# Shaping a minibinder for a NadR/Ttd14 AAA domain

A tryptophan sits in a loop of the target, next to a phenylalanine, offering a broad aromatic surface to an 82-residue minibinder. The target is a NadR/Ttd14 AAA domain-containing protein from a marine sediment metagenome. Every structure and binding outcome here is a prediction from a modeled interface, not a measurement.

Target sequence: MKQLTVNILGGRGVGKTTVAMHAVAELRWLGIPTALNRGIAKFWGEEPAIVSMRVYDGRAWTPHALAELCLDTLTFLVRRRKDYVYPPGIHPDLARQWNDFDEELENMMREGRVRYKSLPGVRASVPYIVKRICEGVGYDR

Starting binder: MLTKEQIKVLREFAKEGQKIMPDSFLGKDFISTLDSSESNETRLFKIVNLLIVGKKNPKAFALMKKYKPVISELLKQYEALN

A model of the two together, with the target as the first chain:
Amino acid sequence: MKQLTVNILGGRGVGKTTVAMHAVAELRWLGIPTALNRGIAKFWGEEPAIVSMRVYDGRAWTPHALAELCLDTLTFLVRRRKDYVYPPGIHPDLARQWNDFDEELENMMREGRVRYKSLPGVRASVPYIVKRICEGVGYDR
Amino acid sequence: MLTKEQIKVLREFAKEGQKIMPDSFLGKDFISTLDSSESNETRLFKIVNLLIVGKKNPKAFALMKKYKPVISELLKQYEALN
Repeated sequence: MKQLTVNILGGRGVGKTTVAMHAVAELRWLGIPTALNRGIAKFWGEEPAIVSMRVYDGRAWTPHALAELCLDTLTFLVRRRKDYVYPPGIHPDLARQWNDFDEELENMMREGRVRYKSLPGVRASVPYIVKRICEGVGYDR
Repeated sequence: MLTKEQIKVLREFAKEGQKIMPDSFLGKDFISTLDSSESNETRLFKIVNLLIVGKKNPKAFALMKKYKPVISELLKQYEALN
């Protein structure tokens, strides 16, 4: 199998970590060695794997940094679902700030000419992600 | 948060990186971020994001290991704010 790096980006609370964890579970069930790296937890050393899944916070990127990050990777941008339920009691200004960050991140990915697939942070996105990864590593079903 | 001492050491890291990799954006973008008027928190996040990108270059990663104590403290600060 061919090695593959998978980047999963998204705003706060969009479900990017959940989607990644489910995709890792499915890939490991298929017998595909898969490592999950959330944030910078394994910065100094990653475990060997065929698939390296990396989940990054959407804050404080630039178009150039995103372009370099995503070069030669399979990249997903997880967007906030339209029927997203904010935490009870969240201040409206904070909810607006989260939406602004979502827009800013996607604008920077477009400005950096990053190749990516946008999908919602929902369970139904997991089979699509797994399929794309299986194609990328040359896994025969 | 970024301290004045951390910024001084990180500037040395970035300047050494520019010498080793003169065509890399890492060194120049790194220094301009450290010297920017943005908040301490925003600069911390931008610096860590640049380290994540720079890690892809083996020469840059080797240099990061030389500066491991300051970089590890930055990563710890980043995690605490996430």

The tryptophan is target W44. Binder helix 4 lies along it and also reaches target F43 and I40. Helix 3 spans target F43, Y56 and the R59–W61 loop, while helix 2 meets target H64 and E68.

Each mutant is compared with the baseline, the best design so far. Residues belong to the binder unless marked as the target's.

## F45L+K68R

Is F45L+K68R expected to keep, gain or lose binding?

Result: It is likely to keep it, and the baseline stays. In helix 3, L45 still rests against target R59 and adds target A60. In helix 4, R68 lies along target W44 as the lysine did. Both replacements seem to supply enough nonpolar surface for the same job.

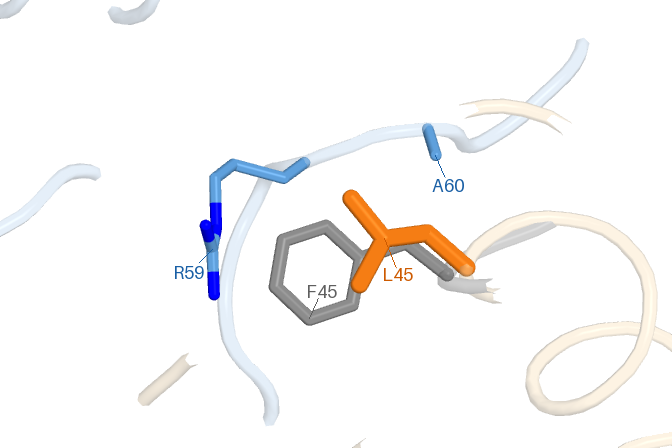
F45L beside target R59 and A60, with the old side chain gray, the new one orange and target residues blue. Dashes in these pictures mark polar contacts in a single prediction; the discussion ignores those that don't recur across predictions.

## D29E+L51F

Does D29E+L51F undermine what the baseline does well?

Result: No, it is predicted to build on it, and both mutations are carried forward. D29 in helix 2 only grazes target H64, whereas the longer E29 hydrogen-bonds to target T62. In helix 3, F51 replaces leucine against target F43, pairing aromatic rings. Either change could explain the gain.

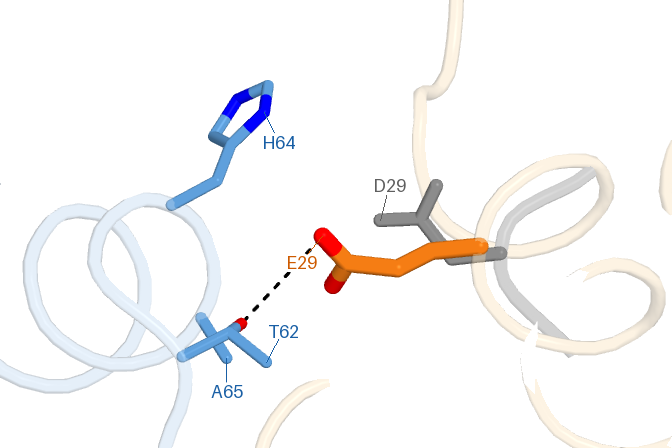
D29E with target T62, H64 and A65.

## K46R+S72D

Does K46R+S72D weaken the interaction?

Result: No, the modeled interaction tightens, and both mutations join D29E+L51F in the baseline. K46 in helix 3 simply touches target A60. R46, with its broad hydrogen-donating tip, bonds to that residue's backbone and contacts target T62. D72 in helix 4 keeps serine's hydrogen bond to target W44. The new contacts point to arginine, but its effect is not isolated.

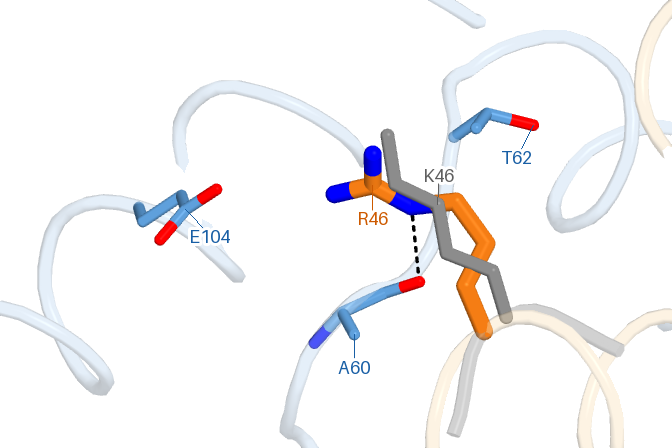
K46R with target A60, T62 and E104.

## K65V+L75D

How is K65V+L75D expected to affect binding?

Result: It is likely to lose a great deal, and is dropped. In helix 4, V65 only brushes target W44, which the longer lysine lay against. D75 gains a salt bridge to target K42 but puts a charge where leucine met target I40 and F43. I52 and Y78 also lose target I40. The salt bridge apparently cannot repay the disturbed hydrophobic contacts.

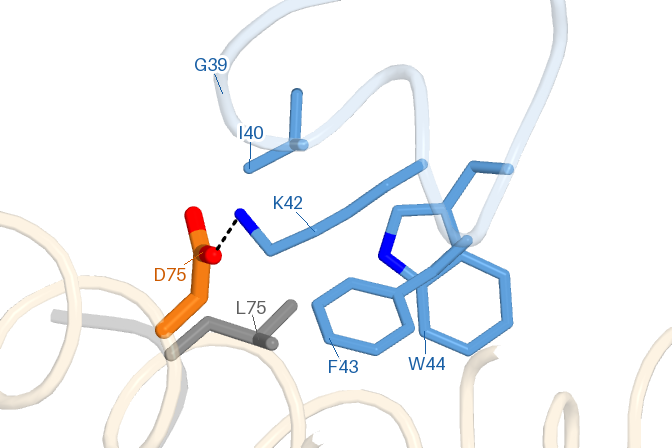
L75D with target I40, K42, F43 and W44.

## F51M+F61P

Does F51M+F61P undermine the baseline's hold on the target?

Result: Yes, it is predicted to, so the baseline stays. M51 still meets target F43, though without a ring. In helix 4, F61's contact with target W44 disappears with proline, and K65 loses it too. Proline can distort a helix, so lost aromatic surface and altered shape are both plausible causes.

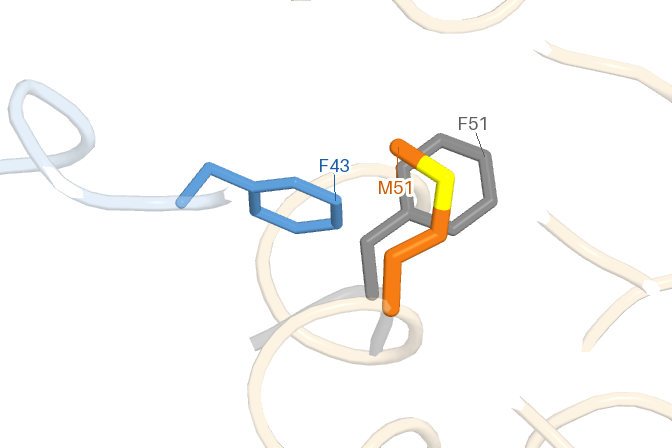
F51M beside target F43.

## E29Q+K68Q

Does E29Q+K68Q weaken the interaction?

Result: Yes, the computed interaction weakens, and the mutant is set aside. Q29 keeps the hydrogen bond to target T62 but fits less closely against it, while Q68 still touches target W44. Both mutations remove a charge, which may matter, but these small contact changes do not clearly explain the loss.

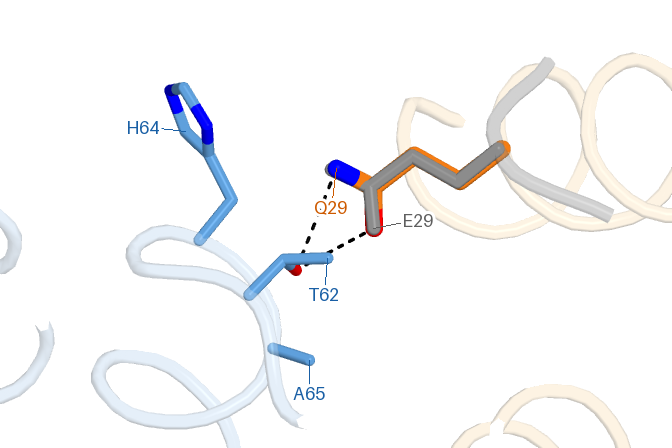
E29Q with target T62, H64 and A65.

## F25M+E79Y

Should we expect F25M+E79Y to keep, gain or lose binding?

Result: It is likely to keep it, leaving the baseline unchanged. F25 in helix 2 covers target H64, A65 and E68. M25 retains only the histidine, but neighboring L26 takes up that patch. In helix 4, Y79 keeps glutamate's contact with target I40 and hydrogen-bonds to the target G39 backbone, while I52 and Y78 lose target I40. Gains and losses seem to cancel.

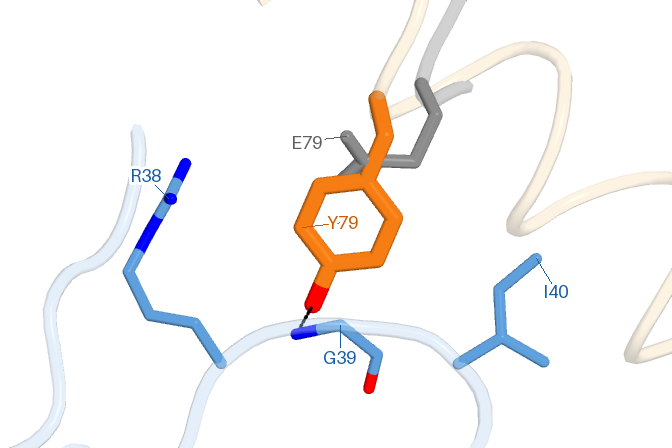
E79Y with target R38, G39 and I40.

## F61Y+D72W

Does F61Y+D72W undermine the baseline?

Result: No, it is predicted to keep pace, and the baseline stands. Y61 preserves the ring against target W44 and adds a hydrogen bond to its backbone. W72 gives up aspartate's bond to target W44 and leans on target I40, which I52 and Y78 release. This looks like another even exchange.

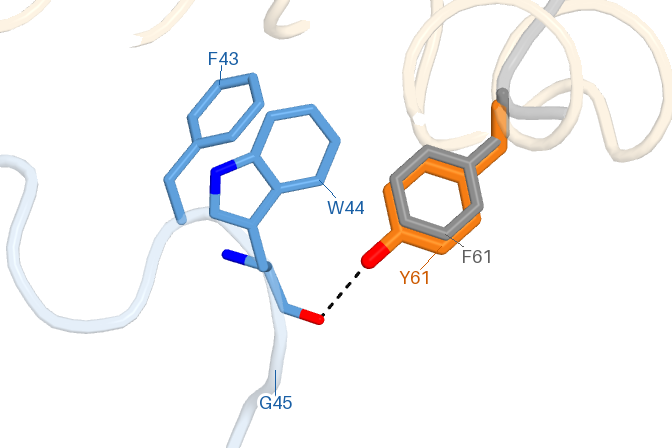
F61Y with target F43, W44 and G45.

## E41M+K56H

Does E41M+K56H weaken the interaction?

Result: Yes, the modeled interaction weakens, so neither mutation is kept. Both sit in helix 3. Uncharged M41 loses glutamate's salt bridge to target R59. K56 donates hydrogen bonds to the backbone of target E68 and L69, whereas the shorter H56 bonds to target R54 instead. Either lost anchor could be responsible.

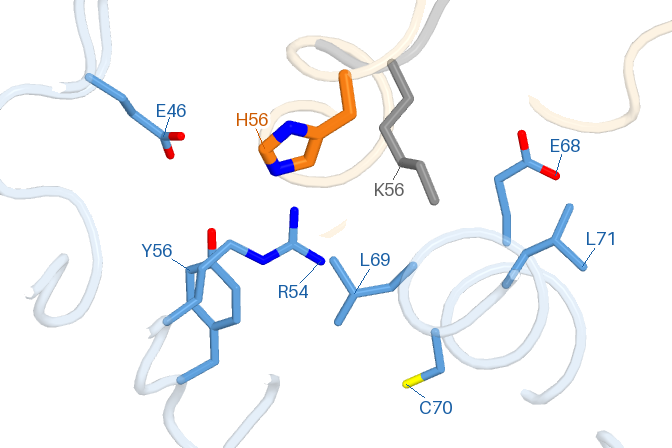
K56H with target R54, E68, L69 and L71.

## F51S+I71K

What is F51S+I71K expected to do to binding?

Result: It is likely to lose heavily, and is discarded. In the baseline, F51 meets target F43, and I71 in helix 4 meets target W44. The mutant has no reliable modeled placement, so its contacts cannot be read. A small polar serine and a charged lysine are probably poor partners for this aromatic pair.

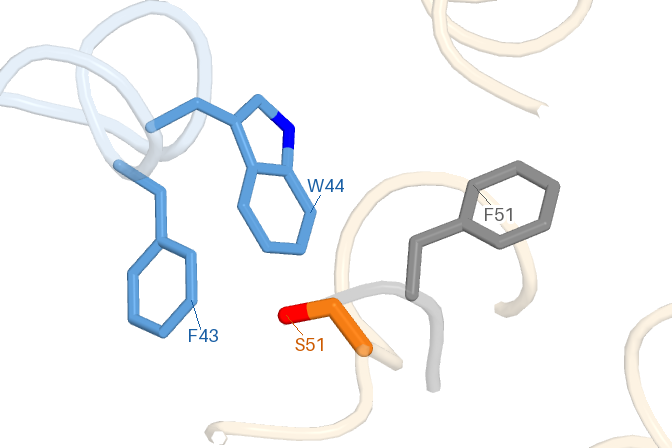
F51S with target F43 and W44.

## F25T+I52S

Does F25T+I52S undermine the baseline's strengths?

Result: No, it is predicted to keep pace, without replacing the baseline. T25 retains only target H64, and L26 again steps in, touching target H64 and A65. In helix 3, S52 keeps isoleucine's contact with target Y56 but loses target I40. Neither position appears to need a large hydrophobic side chain.

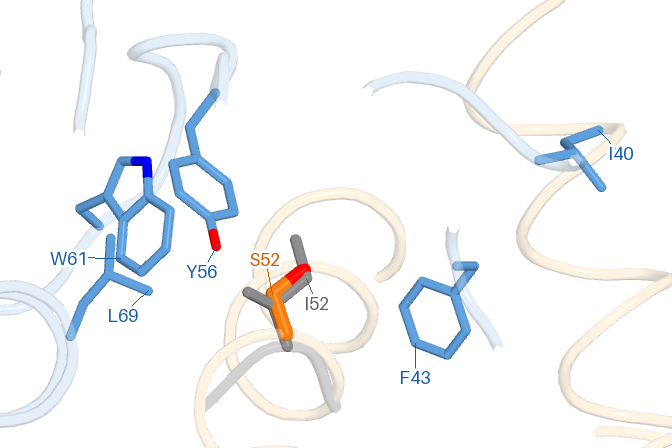
I52S with target I40, F43 and Y56.

## F25W+L75Y

Does F25W+L75Y weaken the interaction?

Result: No, the computed interaction is essentially unaffected, and the baseline holds. W25 covers the same patch as phenylalanine. Y75 keeps leucine's contacts with target I40 and F43 and adds target G39, although F51 loses target F43. Unlike aspartate, tyrosine offers a broad nonpolar face, which may be why it is tolerated.

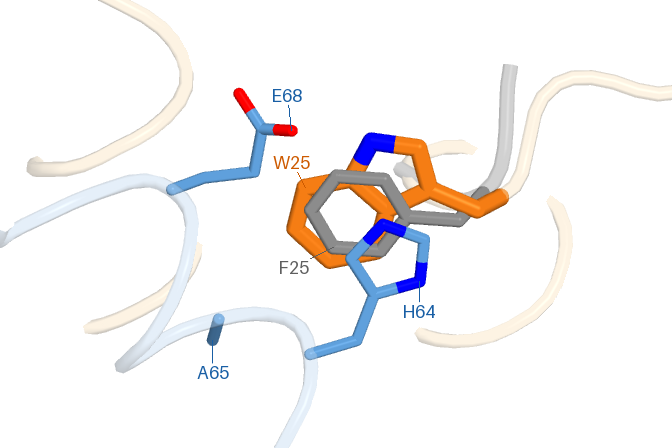
F25W with target H64, A65 and E68.

## F25Y+I52H

Is F25Y+I52H expected to keep, gain or lose binding?

Result: It is likely to keep it, so nothing is carried forward. Y25 preserves phenylalanine's contacts with target H64, A65 and E68. H52 stays against target Y56 and trades target I40 for target F43. Both sites appear to accept a ring bearing polar atoms.

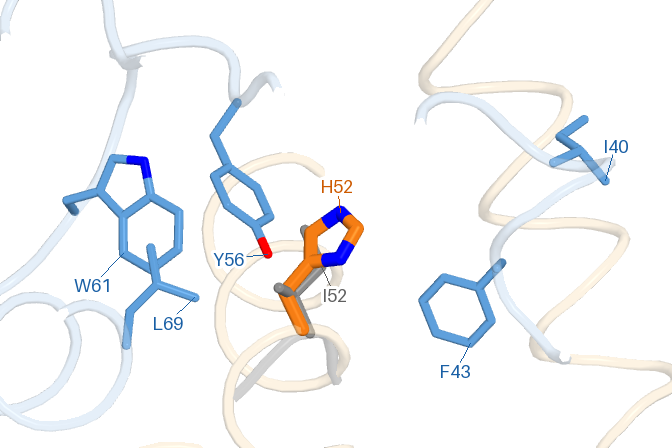
I52H with target I40, F43 and Y56.

## R46L+L75S

Does R46L+L75S undermine the baseline?

Result: Yes, severely in the prediction, and the baseline stays. No trustworthy bound arrangement emerges. Leucine cannot make R46's side-chain hydrogen bond to the target A60 backbone, and serine offers little of L75's nonpolar surface to target I40 and F43. The loss echoes the L75D mutant, though neither isolates position 75.

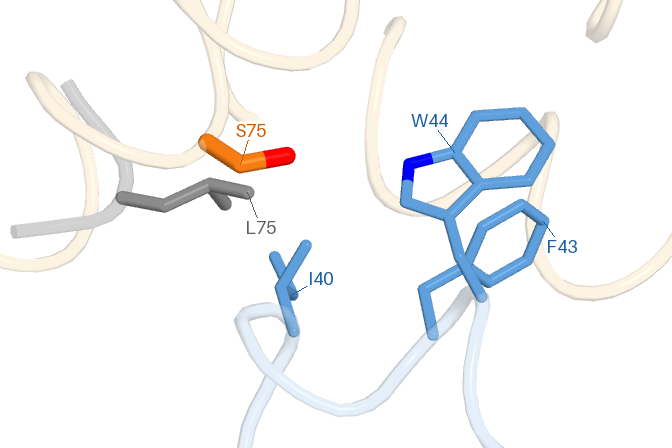
L75S with target I40, F43 and W44.

## D72Y+N82E

Does D72Y+N82E weaken the interaction?

Result: No, the modeled interaction hardly changes, and the baseline remains. Y72 loses aspartate's hydrogen bond to target W44 and finds no lasting contact. At the binder's tail, E82 touches target D57 as asparagine did. Together with the D72W mutant, this suggests that the bond from position 72 is dispensable.

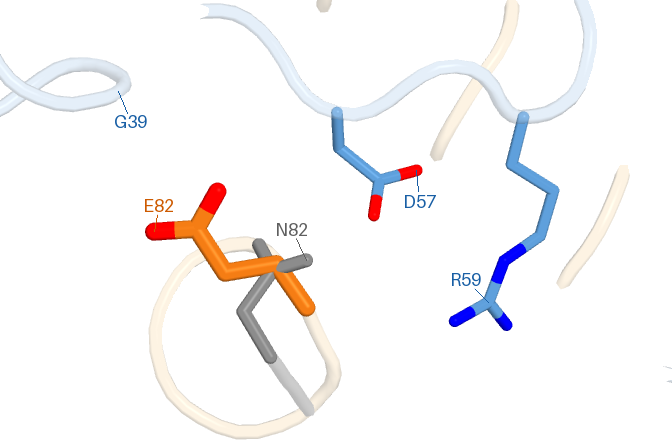
N82E with target G39, D57 and R59.

## I52F+N82R

How should binding respond to I52F+N82R?

Result: It is predicted to hold steady, as does the baseline. F52, like histidine before it, keeps target Y56 and swaps target I40 for target F43. R82 still touches target D57 but forms no salt bridge, so the opposite charge brings no evident reward.

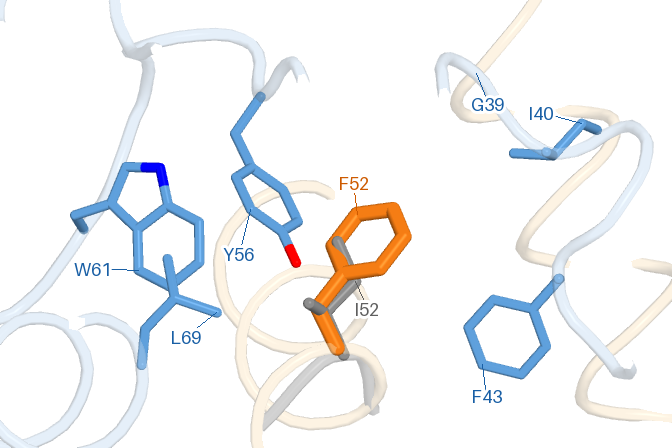
I52F with target I40, F43 and Y56.

## S39G+K68R

Does S39G+K68R undermine the baseline?

Result: Yes, the predicted loss is large, and the mutant is dropped. S39, in the loop before helix 3, only skims target R59, and G39 has no stable contact. R68 preserves lysine's contact with target W44. These changes do not explain the loss. Since K68R was tolerated alongside F45L in the starting design, suspicion falls on glycine, which might loosen the loop.

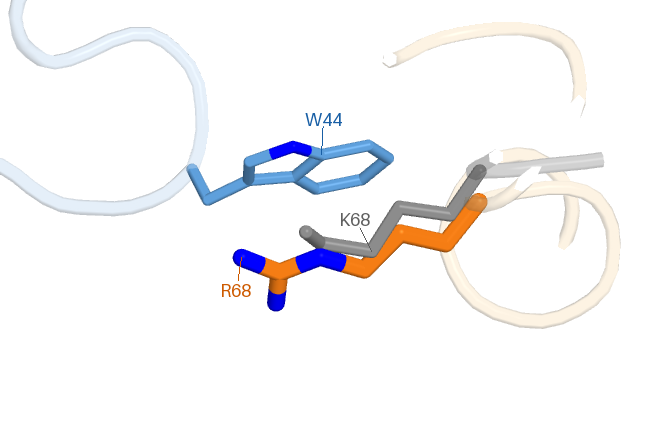
K68R beside target W44.

## K56R+N82D

Does K56R+N82D weaken the interaction?

Result: Yes, the computed interaction weakens, and neither mutation is adopted. R56 keeps lysine's bonds to the target E68 and L69 backbone and adds one to target L71, but brings its positive charge near target R54. D82 places a negative charge close to target D57. Repulsion at either site is plausible, although the longer E82 was tolerated.

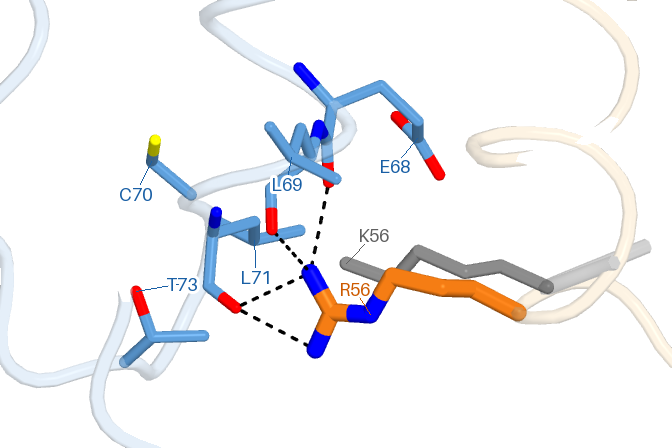
K56R with target E68, L69 and L71.

## The resulting design

The best design overall carries D29E+K46R+L51F+S72D. It is predicted to bind better than the starting binder, with a confidently modeled interface.

Final binder: MLTKEQIKVLREFAKEGQKIMPDSFLGKEFISTLDSSESNETRLFRIVNLFIVGKKNPKAFALMKKYKPVIDELLKQYEALN

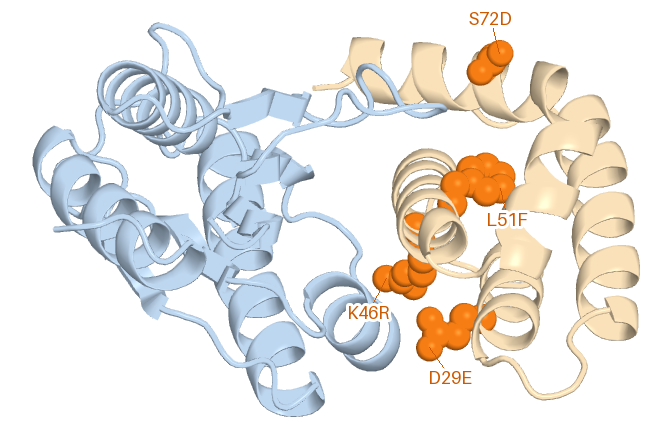
The final complex, with the target pale blue, the binder pale orange and side chains that differ from the start shown as orange spheres.

## What this target wants

The predictions favor broad nonpolar cover over target I40, F43 and W44. That means phenylalanine at binder position 51, an aromatic ring at 61, isoleucine at 71, and leucine or tyrosine at 75, with the long side chains of K65 and K68 alongside.

They also favor polar anchors of suitable reach: E29 to target T62, E41 to target R59, R46 to the target A60 backbone, and K56 to the target E68 and L69 backbone. N49 and V53 contact the target's R59–W61 loop, but neither is varied here. Positions 25, 52 and 72 accept diverse side chains with little predicted change.

The predictions argue against small polar or charged residues at 51, 71 and 75, proline at 61, glycine at 39, and like charges close to target R54 or D57. Because every mutation comes paired with another, these preferences remain inferences.